Side-chain replacements in a minibinder against a DUF4268 domain-containing protein

The target was a DUF4268 domain-containing protein from Coriobacteriales.

Target sequence: MTPVWRGFLASLSPSCSAAARGCEGGKRSFRDAQRTRLAYWTLYQEVAAKHPEFLEEFVPHKAATRLYSDLRLDSPAYHIALLINTQAGRTGIEFYVPSDKTIGHLAIANKELFEERLGLAAEPFDARKASGVRFYKDDHPIKDNEEAWPGYIEEQLAWALEMKKVLTEIGLTV

Starting binder sequence: MTLEEFIHHFERWRQLKDAPADPLSLIDEFLFDNPDIDPELGRPFAKYVKSESREEYLAIIKEYQ

Modelled complex:
């Protein structure tokens, strides 16, 4: 049986007040990261609401606790996502193709165009089903650094707009 | 939640975490970091990961539609 970390263990631990026990340090670290990610995506909603040029092209996803926030395009076959990693201290953006390898490989074949337009190094990925290209900005501390978040978000809005243009230039419906 | 949706979220999470470990060893961490994911799909996902051909894993995905 797979050990089940179904919120039960996490939710039961705080009820004891003695949750300062060392054996629960890893669970608290995940919950802290989840709370940080939720706060980041909540601020992203607020910042995006001030950018009519972004709102003309995208509907910001509802805030959640994930490492990504999806941006829909005018095709169900692929999408853009904004990325954060609180542990690594980096932000990013990706073009994600869940299953159609022809489309994912097209984006990979054009990775230099994305690099030039975004000013970021491309990290292509070609997994079992999914493929696409990811871009990261390192040295972007997120944890305990909320004053920097609006600037990070402004960068991400600009990256998304530019990525959408590049996707059109390589022949994809956006 | 379908198995296909579970796979989608797991693969994105794993890649974005830059986690080099075997997928089977990451299932518990994934479920813990993603409490809205259906943990009952963990065993079907393990079956999917262990599959050895495209036909086999597509059949598993269909089974857990």
């Amino acid at each position: 049986m797979t050990p089940v970390w179904r919120g039960f263990l996490a939710s039961l631990s705080p009820s004891c007040s003695a949750a300062a026990r060392g054996c629960e340090g890893g669970k608290r670290s995940f919950r802290d990261a989840q709370r940080t990610r939720l706060a980041y995506w909540t601020l992203y909603q607020e910042v995006a609401a001030k950018h009519p040029e972004f709102l003309e092209e995208f509907v910001p996803h509802k805030a959640a606790t994930r490492l990504y926030s999806d941006l829909r395009l005018d095709s169900p076959a692929y999408h853009i996502a904004l990325l954060i990693n609180t542990q690594a201290g980096r932000t990013g953006i990706e073009f994600y193709v869940p299953s159609d390898k022809t489309i994912g490989h097209l984006a990979i074949a054009n990775k230099e165009l994305f690099e030039e337009r975004l000013g970021l190094a491309a990290e292509p990925f070609d997994a079992r089903k999914a493929s696409g290209v990811r871009f990261y900005k390192d040295d972007h501390p997120i944890k305990d650094n909320e004053e920097a978040w609006p600037g990070y978000i402004e960068e991400q809005l600009a990256w998304a707009l530019e990525m959408k243009k590049v996707l059109t230039e390589i022949g994809l419906t956006v | 939640m379908t198995l296909e949706e579970f796979i989608h979220h797991f693969e994105r999470w794993r890649q974005l975490k830059d986690a080099p470990a075997d997928p089977l060893s990451l299932i518990d961490e994934f479920l813990f970091d993603n409490p809205d994911i259906d943990p009952e799909l963990g065993r079907p996902f393990a079956k999917y990961v262990k599959s050895e051909s495209r036909e086999e894993y597509l059949a598993i995905i269909k089974e857990y539609q």

All structures and binding outcomes below were computed, and none is an experimental measurement.

1. The replacements R12T and L16T, both in the binder's first helix, gave a predicted loss against the starting design. Neither sequence could be placed reliably on the target, so no contact explained the difference. The starting design remained the best so far.

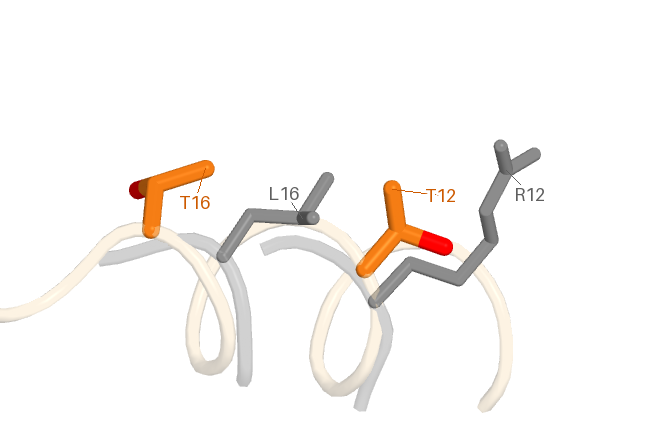
Close-up of R12T and L16T, with old side chains in gray and new ones in orange; target residues, otherwise blue, are too distant to be drawn. Each close-up shows one of several predicted models, with close polar atoms joined by dashes; the text goes by what most predictions agree on, which may be fewer bonds.

2. Combining K17M in the first helix with N34D in a loop produced a predicted gain. The binder now had a credible pose, with Met17 against the target's Leu67 and Asp34 packed on and salt-bridged to the target's Arg66. A nonpolar chain suits leucine and a carboxylate suits arginine, although their contributions could not be separated. Both replacements were carried forward.

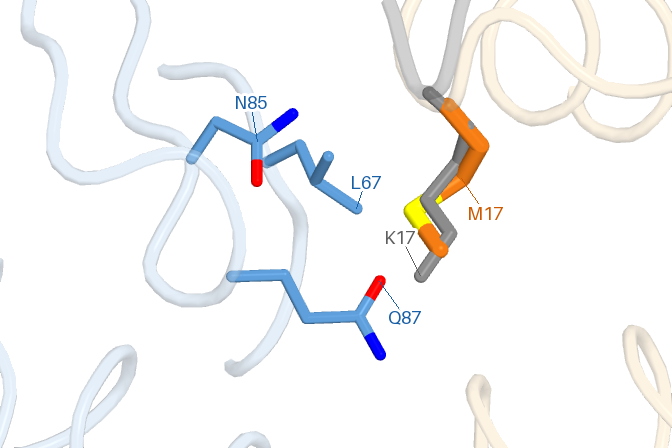
K17M with the target's Leu67, Asn85 and Gln87.

3. A predicted loss followed E29V and D33Y in the second helix. Val29 extended its packing from the target's Phe30 to Phe8 and Leu9. Tyr33 lay against the target's Phe30, Arg37, Arg66 and Leu67 and hydrogen-bonded to the Leu67 backbone, but could not reproduce the salt bridge from Asp33 to Arg37. The added packing may not have compensated for the missing charge.

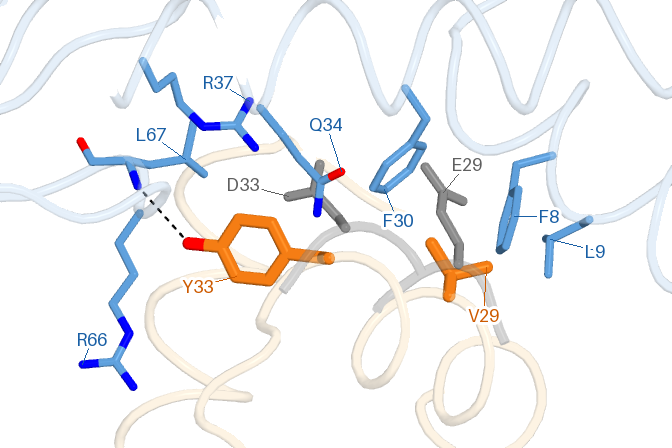
E29V and D33Y with the target's Phe8, Leu9, Phe30, Arg37, Arg66 and Leu67.

4. The variant with W13Y in the first helix and P35E in a loop showed a large predicted loss and could not be docked with confidence. Trp13 had only grazed the target's Leu67, and Pro35 its Gln34 and Thr65. Such slight contacts did not explain the result; either residue may instead have supported the binder's own shape.

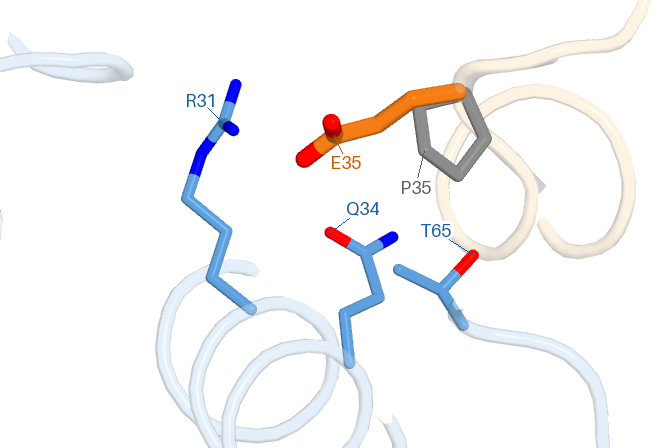
P35E, overlaid on the earlier pose, with the target's Arg31, Gln34 and Thr65.

5. E11R and L16A, in the first helix, brought a large predicted loss, leaving no dependable pose. Glu11 had made no lasting contact, whereas Leu16 had packed against the target's Leu67, Tyr68, Leu83 and Arg134 and made a backbone hydrogen bond to Asn85. Alanine was probably too small for this largely nonpolar site, though the charge reversal at position 11 may also have contributed.

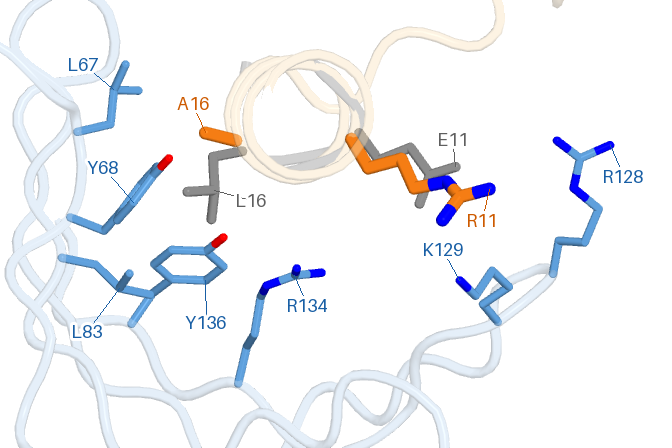
E11R and L16A, overlaid on the earlier pose, with the target's Leu67, Tyr68, Leu83, Arg128, Lys129 and Arg134.

6. With L16P and M17V, the predicted loss was large and the binder's placement became uncertain. Both original residues had rested on the target's Leu67. Proline lacks leucine's reach and tends to disrupt helices, while valine is shorter than methionine, so either could have disturbed this patch.

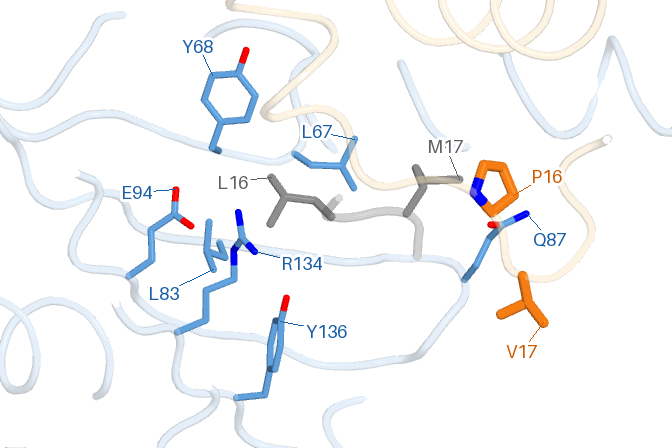
L16P and M17V, overlaid on the earlier pose, with the target's Leu67, Tyr68, Leu83 and Arg134.

7. The second-helix pair F32E and D33E led to a predicted loss. The pose shifted, and Glu32 kept a backbone hydrogen bond to the target's Gln34 but lacked the packing of Phe32 on Lys27 and Phe30. Glu33 retained the salt bridge to the target's Arg37 and added contacts with Phe30 and Thr65. The missing nonpolar surface at position 32 was therefore the likelier cause.

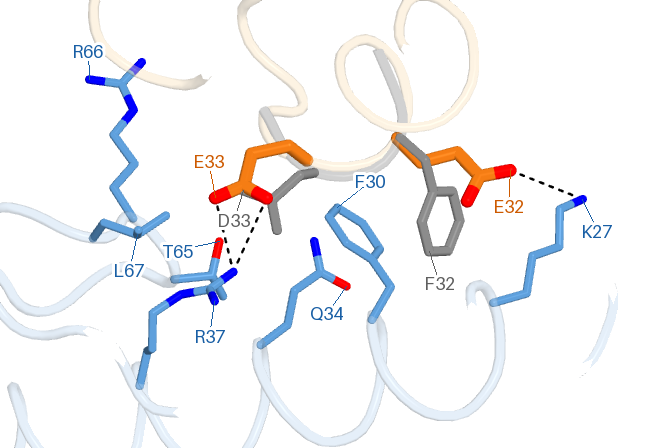
F32E and D33E, with the old binder overlaid on the new pose, beside the target's Lys27, Phe30, Gln34 and Arg37.

8. Introducing D33L and D34Y at the end of the second helix caused a large predicted loss. No reliable pose remained. The aspartates had formed salt bridges with the target's Arg37 and Arg66, respectively, and the uncharged replacements presumably left this basic region without partners.

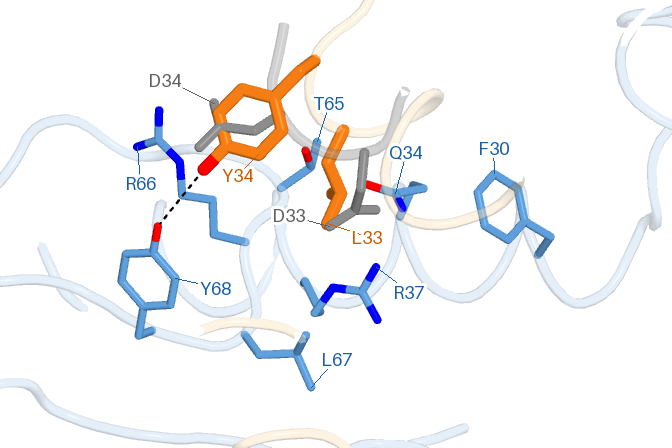
D33L and D34Y with the target's Phe30, Gln34, Arg37 and Arg66.

9. F32L together with D34N registered a predicted loss, and the variant had no well-defined position on the target. Leucine offered a smaller nonpolar surface than Phe32 had presented to the target's Lys27 and Phe30. Asparagine resembles aspartate in shape but cannot form its salt bridge with the target's Arg66, which plausibly accounted for the loss.

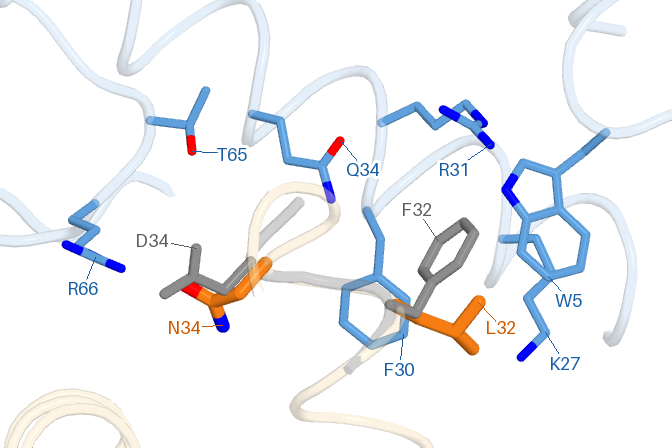
F32L and D34N, overlaid on the earlier pose, with the target's Lys27, Phe30 and Arg66.

10. The single first-helix replacement Q15T yielded a predicted loss. Gln15 had both packed on and hydrogen-bonded to the target's Arg134, while the shorter threonine kept only the bond. As the pose shifted, the binder's His8 gained a hydrogen bond to the target's Tyr96, and His9 stopped packing on Arg66. Side-chain length appeared to matter here alongside polarity.

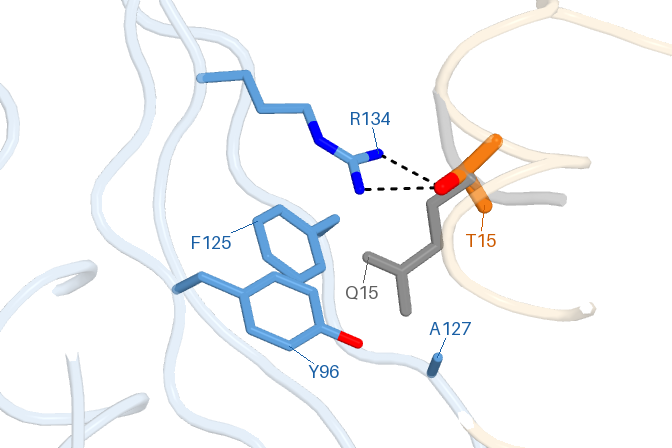
Q15T with the target's Tyr96, Phe125, Ala127 and Arg134.

11. E4D, near the start of the first helix, delivered a large predicted gain. Glu4 had no persistent partner, whereas Asp4 formed a salt bridge with the target's Lys129. Because the charge was unchanged, the shorter, less flexible side chain probably held the carboxylate in a better position. This variant became the best design so far.

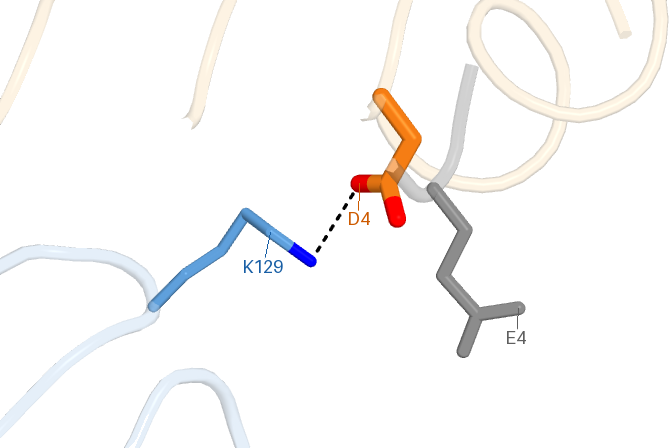
E4D with the target's Lys129.

12. L24V in the second helix and K50R in the third resulted in a large predicted loss. Neither original residue had touched the target consistently, and Val24 and Arg50 only brushed its Trp5 and Val4, respectively. The pose moved, and the binder's Ser51 lost its backbone hydrogen bond to the target's Arg128, suggesting an indirect effect.

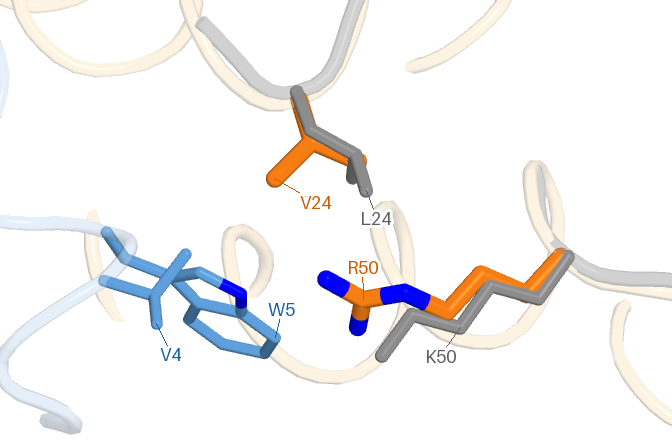
L24V and K50R with the target's Val4 and Trp5.

13. Pairing F32L with the third-helix replacement V49A left predicted binding essentially unchanged. Leu32 still packed on the target's Phe30, though not on Lys27, and Ala49 grazed the target's Arg128 as valine had. Elsewhere, the binder's Tyr57 gained packing on the target's Lys129, while Asp18 lost a salt bridge to Arg90. Leucine thus seemed tolerable at position 32, but neither replacement was retained.

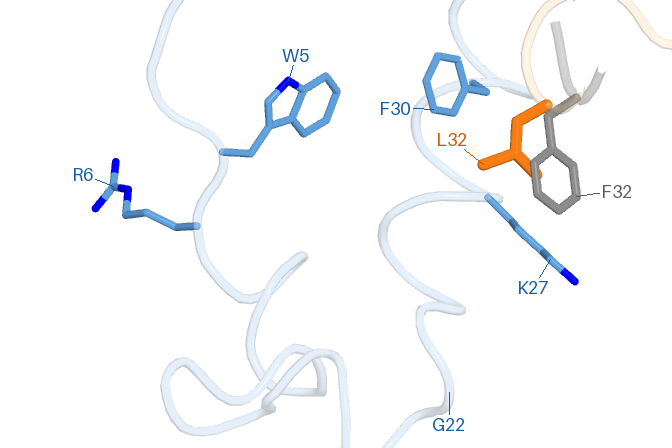
F32L with the target's Trp5, Lys27 and Phe30.

14. For H9Y in the first helix with P35L in a loop, the outcome was a large predicted loss, with no trustworthy pose. His9 had packed on the target's Arg66 and hydrogen-bonded to Tyr68, an arrangement that the larger tyrosine may not have fitted. Pro35 had made little contact, but its loop may have depended on proline's rigidity.

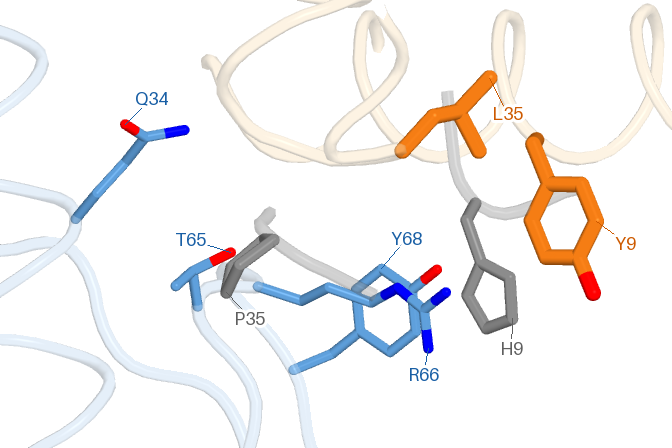
H9Y and P35L with the target's Gln34, Thr65, Arg66 and Tyr68.

15. E29D and F32L, in the second helix, gave a predicted gain. Asp29 still packed on the target's Phe30, and Leu32 on Lys27 and Phe30. In a shifted pose, the binder's His9 gained a hydrogen bond to the target's Arg66, while Asp18 lost its salt bridge to Arg90 and Asp33 its backbone bond to Gln34. The smaller side chains may have improved the seating, but the contacts gave no clear explanation. Both were carried forward.

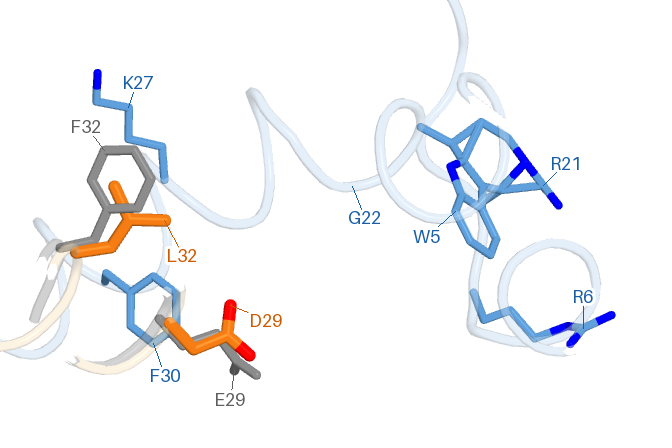
E29D and F32L with the target's Trp5, Arg21, Lys27 and Phe30.

16. A large predicted loss accompanied D34N with K50R. Asn34 gave up the packing and salt bridge with the target's Arg66 and merely skimmed Gln34, while Arg50 grazed the target's Arg6. The binder moved, and its His9 left the target's Arg66 and lost its bond to Tyr68. New contacts from the binder's Asp4 and Ile7 to the target's Arg128, and from His8 to Pro98, apparently did not compensate.

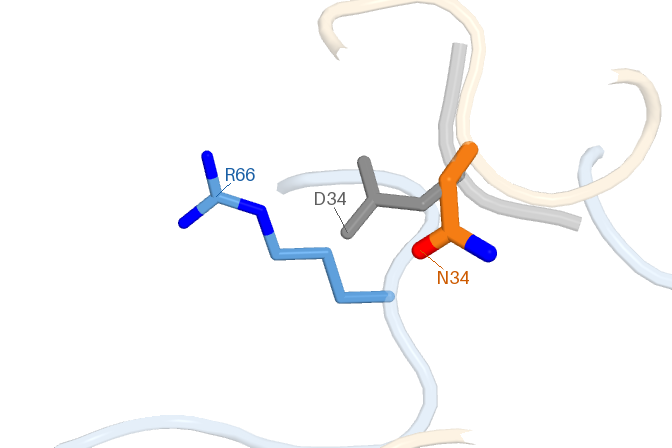
D34N with the target's Arg66.

17. The variant carrying H8D in the first helix and K50R showed a predicted loss. His8 had packed on the target's Tyr96; Asp8 instead formed salt bridges with Arg128 and Lys129, and Arg50 barely reached the target's Arg6. The binder's Asp4 and Ile7 also engaged Arg128, but His9 lost its contacts with Arg66 and its bond to Tyr68. New ion pairs may have come at the cost of the earlier seating, although K50R could also have been responsible.

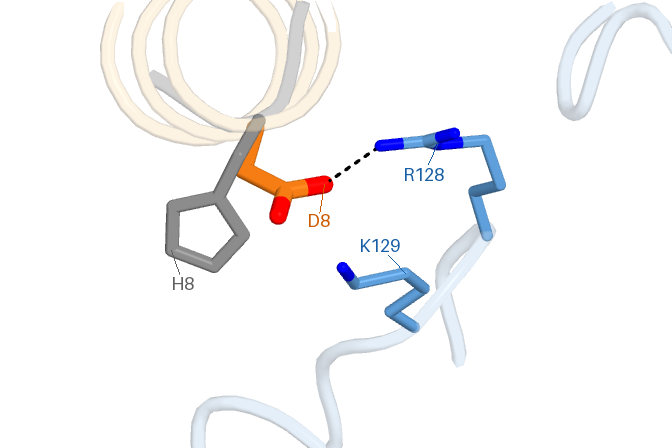
H8D, with the old binder overlaid on the new pose, beside the target's Arg128 and Lys129.

18. Q15M in the first helix and Y48W in the third incurred a large predicted loss. Met15 packed on the target's Arg134 without glutamine's hydrogen bond. Trp48 made no stable contact, whereas Tyr48 had packed on the target's Arg128 and Lys129 and made a backbone bond to Arg128. The altered pose also brought the binder's Arg12 near the like-charged Arg134 and drew His9 away from Arg66. These changes seemingly outweighed new bonds from the binder's Asp4 to Arg128 and His8 to Tyr96.

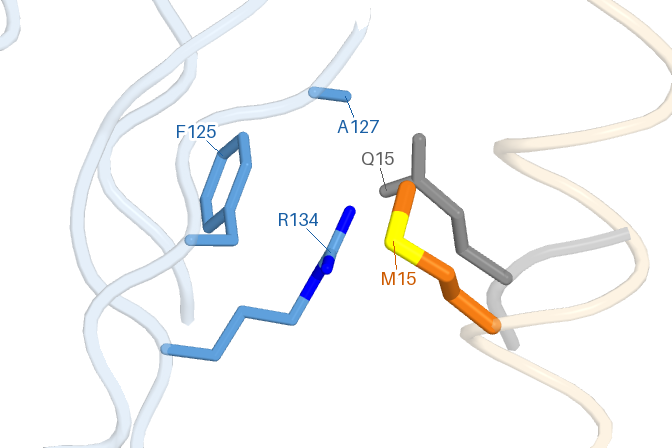
Q15M with the target's Phe125, Ala127 and Arg134.

The best design overall was variant 15, which carried E4D, K17M, E29D, F32L and N34D. It had a confidently modelled interface and represented a large predicted gain over the starting design.

Final binder sequence: MTLDEFIHHFERWRQLMDAPADPLSLIDDFLLDDPDIDPELGRPFAKYVKSESREEYLAIIKEYQ

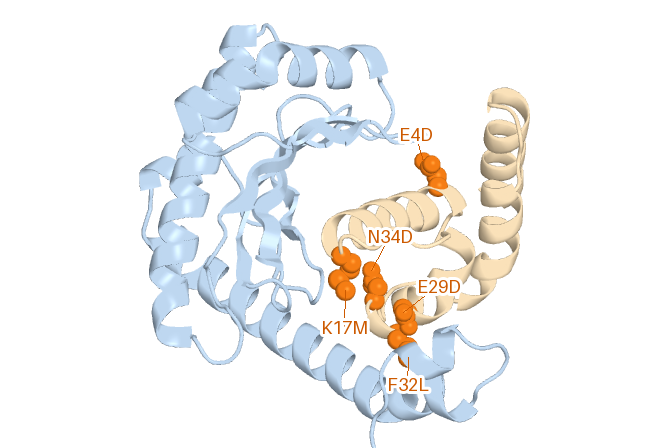
The final complex, with the target in pale blue, the binder in pale orange and the side chains that differ from the start as orange spheres.

The predictions favored a binder whose first helix combined nonpolar packing with precisely placed polar groups. Leu16 and Met17 covered the patch around the target's Leu67, and Gln15 offered both length and hydrogen bonding to the target's Arg134. His8 lay on the target's Tyr96, His9 bonded to Arg66 and Tyr68, and Arg12 packed on Tyr68 and Tyr96 while pairing with Asp70 and Glu94. Acidic residues were favored at binder positions 4, 33 and 34, opposite the target's Lys129, Arg37 and Arg66, with the clearest evidence for aspartate over glutamate at position 4. Position 32 suited a nonpolar side chain against the target's Phe30, with Asp29 alongside. The binder's Tyr48, Ser51, Tyr57 and Ile61 completed the interface around the target's Arg128 and Lys129.

The predictions disfavored shortening Gln15 or Leu16, removing the charge at positions 33 or 34, placing an acid at position 32, enlarging His9 or Tyr48, replacing Pro35 and introducing Arg50. Of these, only the shortening of Gln15 was tested alone, so the rest remained inferences from paired replacements. Additional contacts generally brought no predicted gain when they came at the expense of those with the target's Arg37, Arg66 and Tyr68.